The surface this nanobody covered on its target, a PIN domain-containing protein from Candidatus Amesbacteria, was a mostly helical patch of leucine, valine and alanine, with lysine and glutamate alongside. Every structure and outcome here was computed, and none was checked by experiment.

Target sequence: MNLVVDASVVLAVLLGEKENSKVVLTLAKAESLLSPMIIFYEVLNGLKYGVTRKRLIKEEAGEAWEKFRELGIEMIEQEGEAEAIFELACDRNISVYDAAYIVLAKKFKCQLLSLDKRLAELV

Starting nanobody: EVQLVESGGGLVEAGGSLRLSCVASGLRFSLFTMAWFRQVPGQEREFVSHIGWYNDSTYYADSVKGRFTISRDNAKNAMYLQMNELKPDDTAVYYCAALLLYDGPPARPDEYDFWGQGTQVTVSS

Here is the predicted structure of the unmutated complex.
């Protein structure tokens, strides 16, 4: 099955957070993983934040980044979807970044896998 | 559907070598610690070796250290066990097992998420 995944789930995998094991197992069984391009920066920012809060050192963040590459997430450009993303963000009072994930999941008619249940429900 | 399929078993003379393979499908292999267990009828499954998901850390049972080498190839969704200097005591069914996001000392058999069907290794004297 195809899944759209957001940075919350990806960071949980990269940091080995077992408390989310049902969600991570769903990711581990997916045939294809899709995300908007913004996930690249969101994962980098999450790793950087972990370093500045001393939850990991830079070497560990580097290893996590290599593991991110190995997940094989296809990052999808959304040039033709800007209007849909903006309208959803305005209608639901959410960021355009969050709306990008929802619009992508609707386009591919697949689940949005997120630790934020509010976002998954908007699909 | 998740599947773990072992291969490479067979009959070999004492002192010989075999290479076991475990190929996974239906899962993102790189997220799993992969392990080999073995079982002789009437006995509990015995830990043989595992290779961690995060940094490929390896553990070996004392009985196989120096003779067996575990490895993995995430691009091929495969784990291997090179078994050298085989002894009759190594005769068993060998099982592949997978445990999500685990990177500690050998886990108990009941903690593993998925199991293969096993491949027979018979070492004759």
């Amino acid at each position: 099955m195809n899944l759209v995944v957001d940075a919350s789930v990806v960071l949980a995998v990269l940091l080995g957070e077992k408390e989310n094991s049902k969600v991570v197992l769903t990711l581990a069984k997916a045939e294809s993983l899709l995300s908007p391009m913004i996930i690249f920066y969101e994962v980098l920012n999450g790793l950087k934040y972990g370093v500045t809060r001393k939850r990991l050192i830079k070497e560990e963040a580097g290893e996590a980044w290599e593991k991110f590459r190995e997940l094989g997430i296809e990052m999808i450009e959304q040039e033709g979807e800007a209007e849909a993303i903006f309208e959803l963000a305005c209608d639901r009072n959410i960021s355009v970044y969050d709306a990008a994930y929802i619009v992508l999941a609707k386009k591919f008619k697949c689940q949005l896998l997120s630790l934020d249940k509010r976002l998954a429900e908007l699909v | 559907e998740v599947q773990l399929v072992e291969s490479g078993g067979g009959l070999v003379e004492a002192g010989g070598s075999l290479r076991l393979s475990c190929v996974a499908s239906g899962l993102r292999f790189s997220l799993f610690t992969m392990a080999w267990f073995r079982q002789v009828p009437g006995q509990e499954r015995e830990f043989v070796s595992h290779i961690g998901w995060y940094n490929d850390s390896t553990y070996y049972a004392d009985s196989v250290k120096g003779r067996f080498t575990i490895s993995r190839d995430n691009a091929k969704n495969a784990m291997y066990l090179q078994m050298n200097e085989l002894k009759p005591d190594d005769t068993a069914v060998y099982y592949c097992a997978a445990l999500l996001l685990y990177d500690g000392p050998p886990a108990r058999p009941d903690e593993y998420d998925f199991w293969g069907q096993g491949t027979q290794v018979t070492v004759s004297s």

Numbering runs sequentially along each chain, with no antibody scheme. At the start, the binder's CDR1 (Arg28, Leu31, Phe32) gathered around target Ala28 and reached Leu71. CDR2 (Trp53, Tyr54) met target Lys67, CDR3 (Leu100, Leu101, Phe114) covered target Val24 and Leu25, and framework Val2 rested on target Lys29. Each variant was built from and compared with the reference, meaning the best design up to that point.

## Asp113 to asparagine

Once asparagine was put in place of Asp113, the predicted interaction was preserved at about the starting level. This CDR3 aspartate had no stable partner, and asparagine only grazed target Leu25, while binder Tyr54 lost contact with target Glu63. The mutation was not kept.

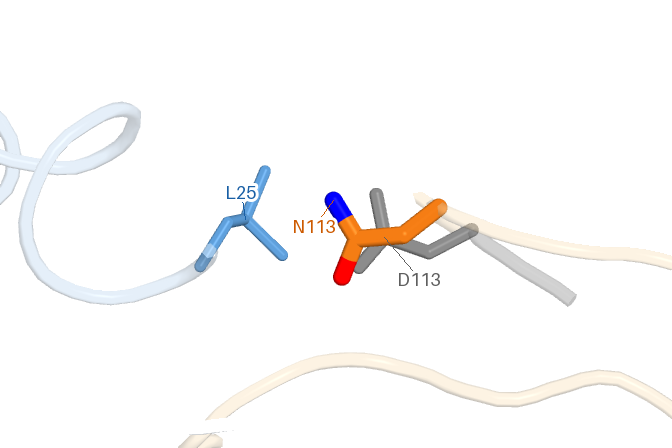
Asparagine (orange) in place of Asp113 (gray), with target Leu25 in blue. Throughout, dashed lines are the polar contacts of just the one model drawn; the text counts only contacts that most of the models share.

## Leu101 to glutamine

With glutamine in place of Leu101, the binder showed a gain in predicted affinity. Leucine had lain against target Val24, whereas glutamine hydrogen-bonded to the backbone of target Val13. That bond plausibly outweighed the lost hydrophobic packing, including that of binder Arg28 on target Leu27. This variant became the reference.

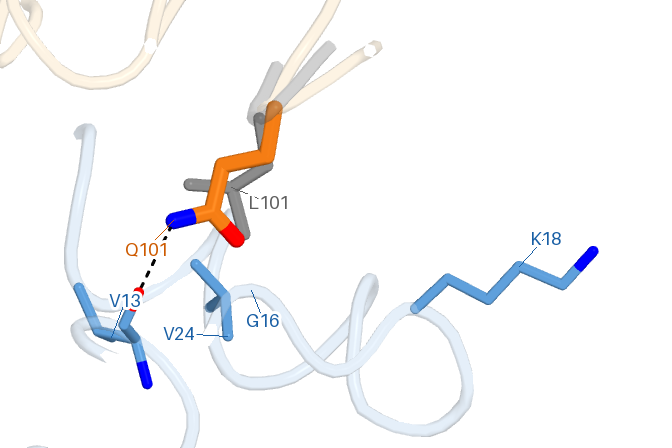
Glutamine in place of Leu101, with target Val13, Gly16, Lys18 and Val24.

## Asp113 to asparagine, alongside Gln101

When it came to asparagine in place of Asp113 on the new reference, modelled binding got better. Neither residue held a lasting contact with the target, so the contacts did not explain the gain. The same mutation had evidently fared differently in a different background, and Asn113 was carried forward.

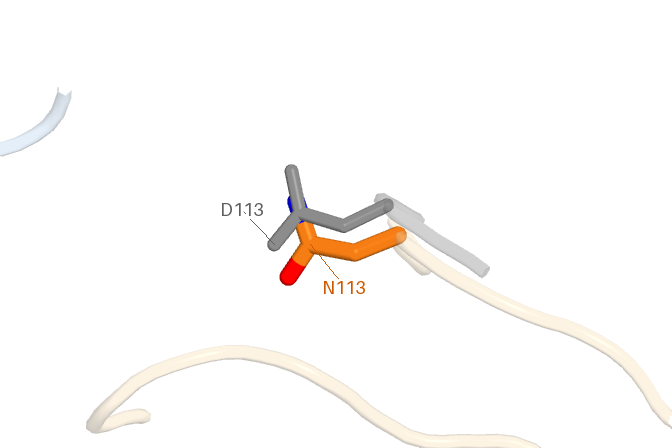
Asparagine in place of Asp113, with no target residue near enough to draw.

## Phe32 to isoleucine

If isoleucine stood in place of Phe32, the prediction was that binding would be severely compromised. The CDR1 ring had rested on target Leu25 and Ala28, and the shorter, branched isoleucine apparently could not reach them. New contacts from binder Leu31, Tyr54 and Gln101 did not compensate, so Phe32 stayed.

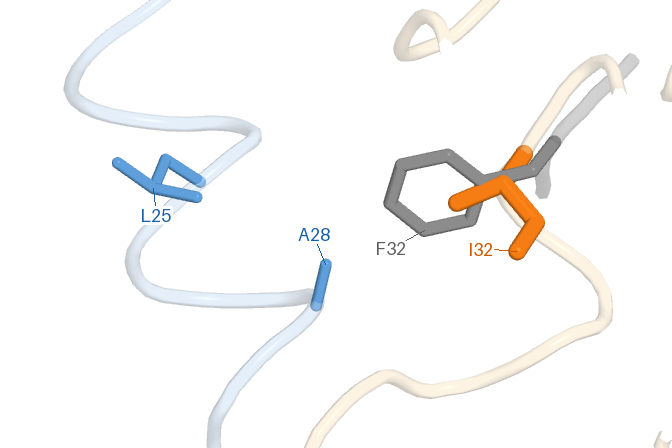
Isoleucine in place of Phe32, with target Leu25 and Ala28.

## Leu100 to histidine

Once histidine went in place of Leu100, the computed interaction was badly undermined. Leucine had covered target Val24 and Leu25, but the variant could not be placed reliably on the target. A polar ring probably suited that greasy surface poorly, and Leu100 was retained.

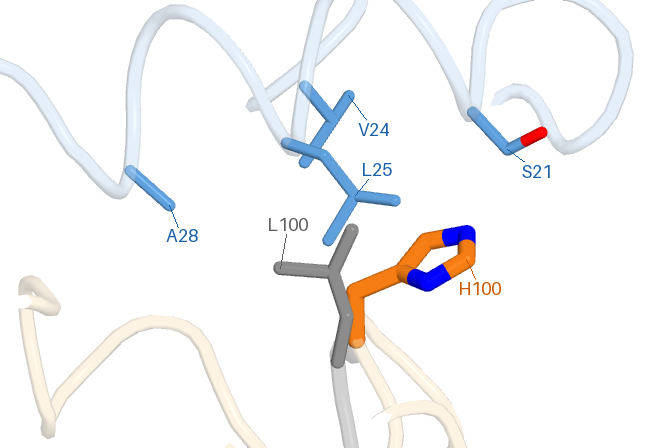
Histidine in place of Leu100, with target Ser21, Val24, Leu25 and Ala28.

## Phe114 to proline

After proline was put in place of Phe114, the binder lost predicted affinity. Phenylalanine had leaned on target Leu25 and Lys29, while proline made no lasting contact. Binder Phe32 also came off Leu25, although Trp53 picked up target Gly16. Uncovering Leu25 was a likely cost, and proline may also have distorted the base of CDR3. The reference stood.

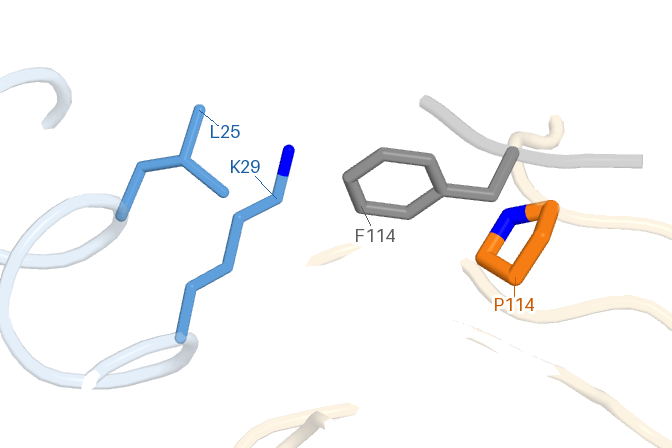
Proline in place of Phe114, with target Leu25 and Lys29.

## Asn55 to aspartate

As for aspartate in place of Asn55, predicted binding stayed about where it was. Neither side chain engaged the target from this CDR2 position, which may be why the added charge mattered little. Asn55 remained.

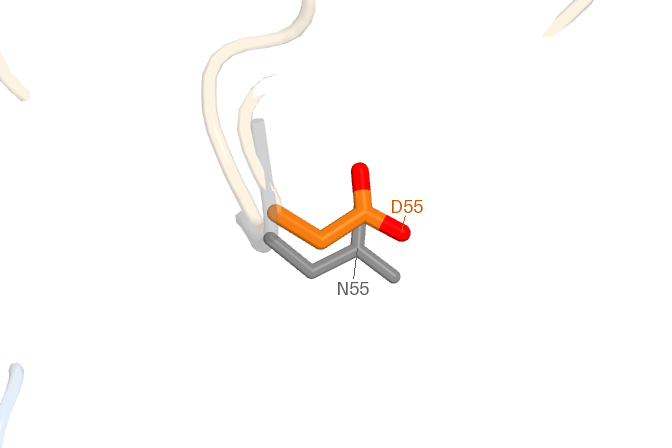
Aspartate in place of Asn55, with no target residue near enough to draw.

## Tyr54 to lysine

If lysine were used in place of Tyr54, binding was expected to be essentially untouched. Tyrosine had lain against target Lys67 and hydrogen-bonded to it through its own backbone. Lysine merely brushed that residue, while binder Trp53 gained contact with target Gly16. CDR2 seemed able to absorb the change, but the mutation was not adopted.

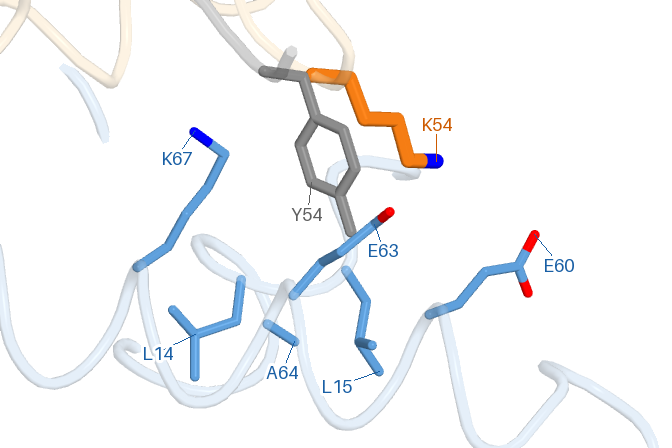
Lysine in place of Tyr54, with target residues including Glu63, Ala64 and Lys67.

## Arg28 to serine

Once serine was put in place of Arg28, the predicted interaction was weakened. The backbone-to-backbone hydrogen bond with target Ala28 survived. Gone were arginine's packing against target Ala28 and Leu33 and its hydrogen bonds to the backbone of target Ala30 and Leu71. Serine was presumably too short to make them, and Arg28 stayed.

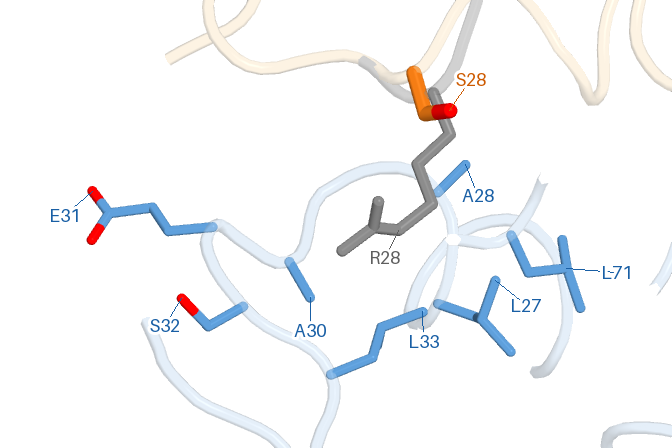
Serine in place of Arg28, with target residues including Ala28, Ala30, Leu33 and Leu71.

## Leu27 to alanine

With alanine in place of the binder's Leu27, predicted affinity was roughly level with the reference. Leucine had only skimmed target Ala28, so there was probably little to lose. Alanine settled against target Lys29, while binder Trp53 lost its backbone hydrogen bond to target Lys67. The reference was unchanged.

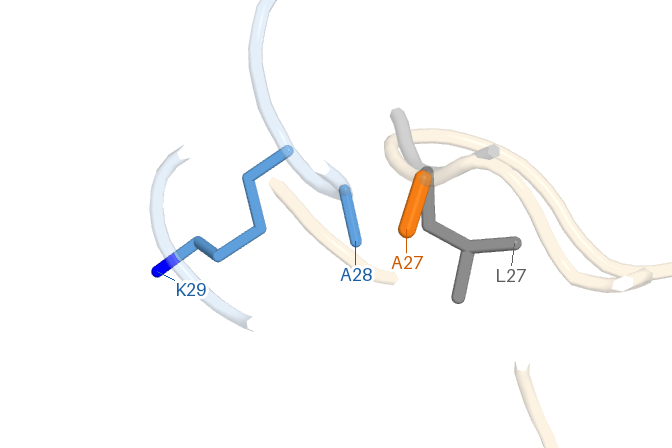
Alanine in place of binder Leu27, with target Ala28 and Lys29.

## Gln101 to tryptophan

When it came to tryptophan in place of Gln101, modelled binding got far worse. No trustworthy bound arrangement emerged. The bulky indole may not have fitted where the slim amide had reached the backbone of target Val13. Gln101 was kept.

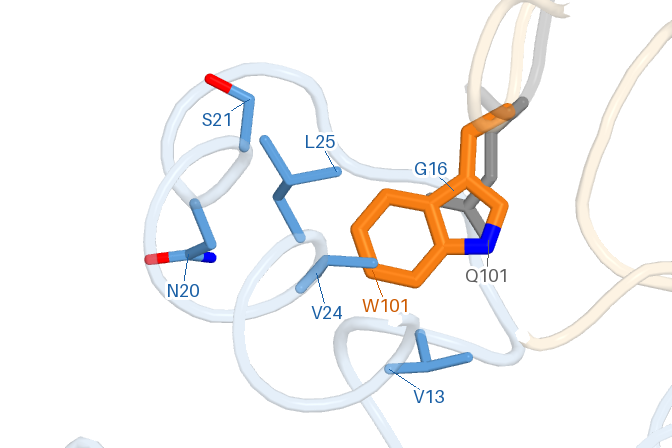
Tryptophan in place of Gln101, laid onto the earlier design's pose, with target residues including Val13, Ser21 and Val24.

## Leu27 to valine

If valine stood in place of the binder's Leu27, binding was predicted to be much the same. Valine sat against target Ala28 more fully than leucine had, to no clear benefit. Together with the alanine variant, this suggested a tolerant CDR1 position, and leucine remained.

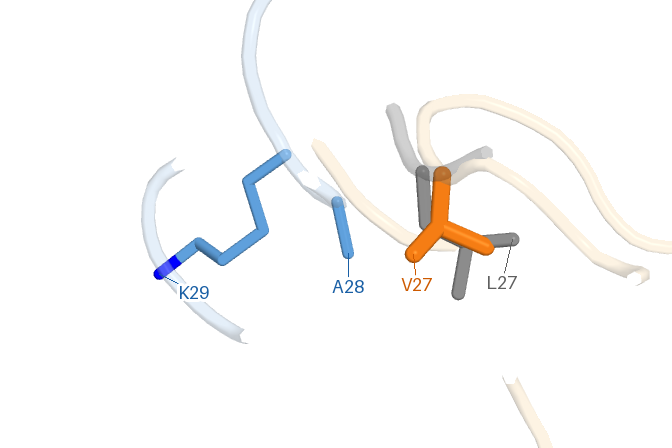
Valine in place of binder Leu27, with target Ala28 and Lys29.

## Gln101 to aspartate

Once aspartate went in place of Gln101, the predicted interaction was severely undermined, and the binder's position became uncertain. Aspartate is shorter than glutamine, is charged, and cannot donate a side-chain hydrogen bond to a backbone carbonyl. It probably could not replace the link to target Val13, and it was dropped.

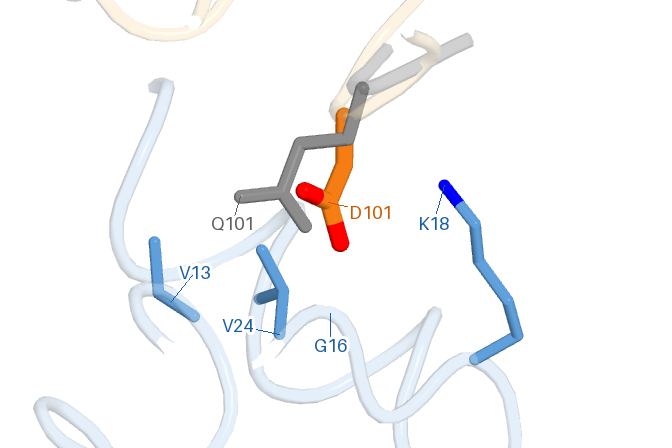
Aspartate in place of Gln101, with target Val13, Gly16, Lys18 and Val24.

## Positions 26, 27 and 28 together

After the binder received asparagine in place of Gly26, valine in place of Leu27 and tyrosine in place of Arg28, it showed a large loss in predicted affinity. Positions 26 and 27 still made only glancing contact. Tyrosine kept much of arginine's network and added packing on target Ala30 and Leu71, but lacked the hydrogen bond to Ala30. Binder Tyr54 also let go of target Lys67.

Valine alone had been neutral, which pointed toward the other mutations or the combination, without separating them. None was kept.

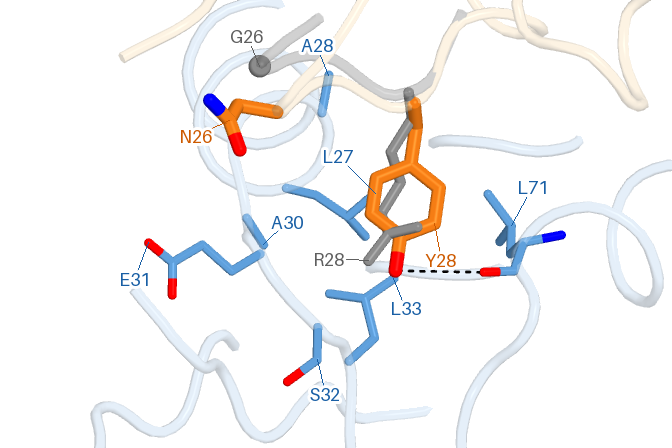
Tyrosine in place of Arg28 and asparagine in place of Gly26, with target residues including Ala28, Ala30, Leu33 and Leu71.

## Positions 30, 54 and 56 together

As for methionine in place of Ser30, phenylalanine in place of Tyr54 and glycine in place of Asp56, predicted binding got better. Serine had scarcely reached target Glu70, whereas methionine lay across Lys67, Glu70 and Leu71. Phe54 kept the contacts with target Lys67 and added Glu63, position 56 remained without a stable partner, and the binder's framework Asn74 gained a hydrogen bond to target Glu70.

A flexible, nonpolar methionine could suit both leucine and the carbon stems of charged residues, but no variant isolated its contribution. All three mutations entered the reference.

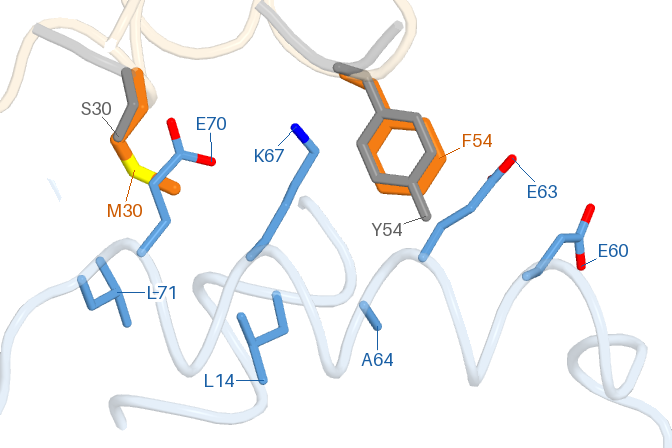
Phenylalanine in place of Tyr54 and methionine in place of Ser30, with target residues including Glu63, Lys67, Glu70 and Leu71.

## Leu100 to tryptophan

If tryptophan were put in place of Leu100, binding was expected to be heavily compromised. Leucine had nestled against target Ser21, Val24 and Leu25, while tryptophan met Val24 and Ala28. Binder Phe32 and Phe114 both lost target Leu25, and Val2 lost target Lys29, as though the large ring had pried its neighbours away. Leu100 stayed.

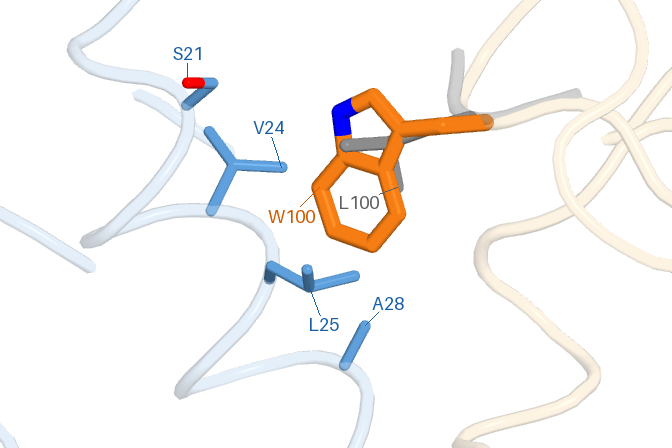
Tryptophan in place of Leu100, with target Ser21, Val24, Leu25 and Ala28.

## What the predictions favored

The best design carried Met30, Phe54, Gly56, Gln101 and Asn113. Its interface was modelled with confidence, and its predicted binding was far better than that of the starting nanobody.

Its sequence: EVQLVESGGGLVEAGGSLRLSCVASGLRFMLFTMAWFRQVPGQEREFVSHIGWFNGSTYYADSVKGRFTISRDNAKNAMYLQMNELKPDDTAVYYCAALLQYDGPPARPDEYNFWGQGTQVTVSS

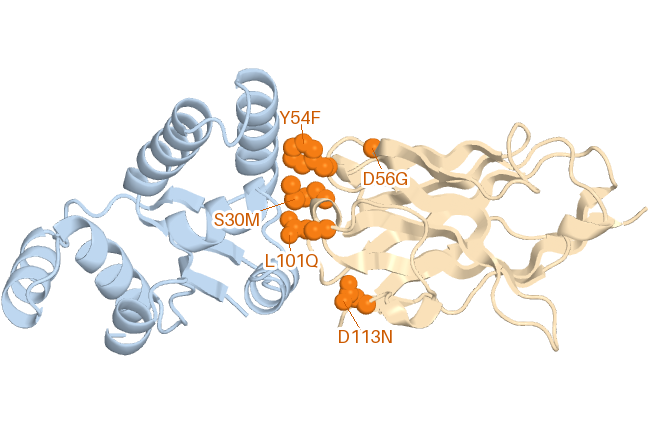
The whole final complex, with the target pale blue, the binder pale orange and the side chains changed from the start as orange spheres.

The predictions favored close hydrophobic cover over target Val24, Leu25 and Ala28, supplied by leucine at binder position 100 and phenylalanines at 32 and 114. Around that core they favored long hydrogen-bond donors able to reach the target's backbone: Gln101 to Val13, and Arg28 to Leu27, Ala30 and Leu71. Along the target helix bearing Lys67 and Glu70, they favored Met30 and Phe54, though only as a package with Gly56. Asn113 helped once Gln101 was present, for no visible reason.

Binder positions 27, 54 and 55 tolerated the single mutations tried. What the predictions argued against was removing the rings at 32 or 114, shortening Arg28, putting a polar or oversized ring at 100, and placing a bulky or acidic side chain at 101.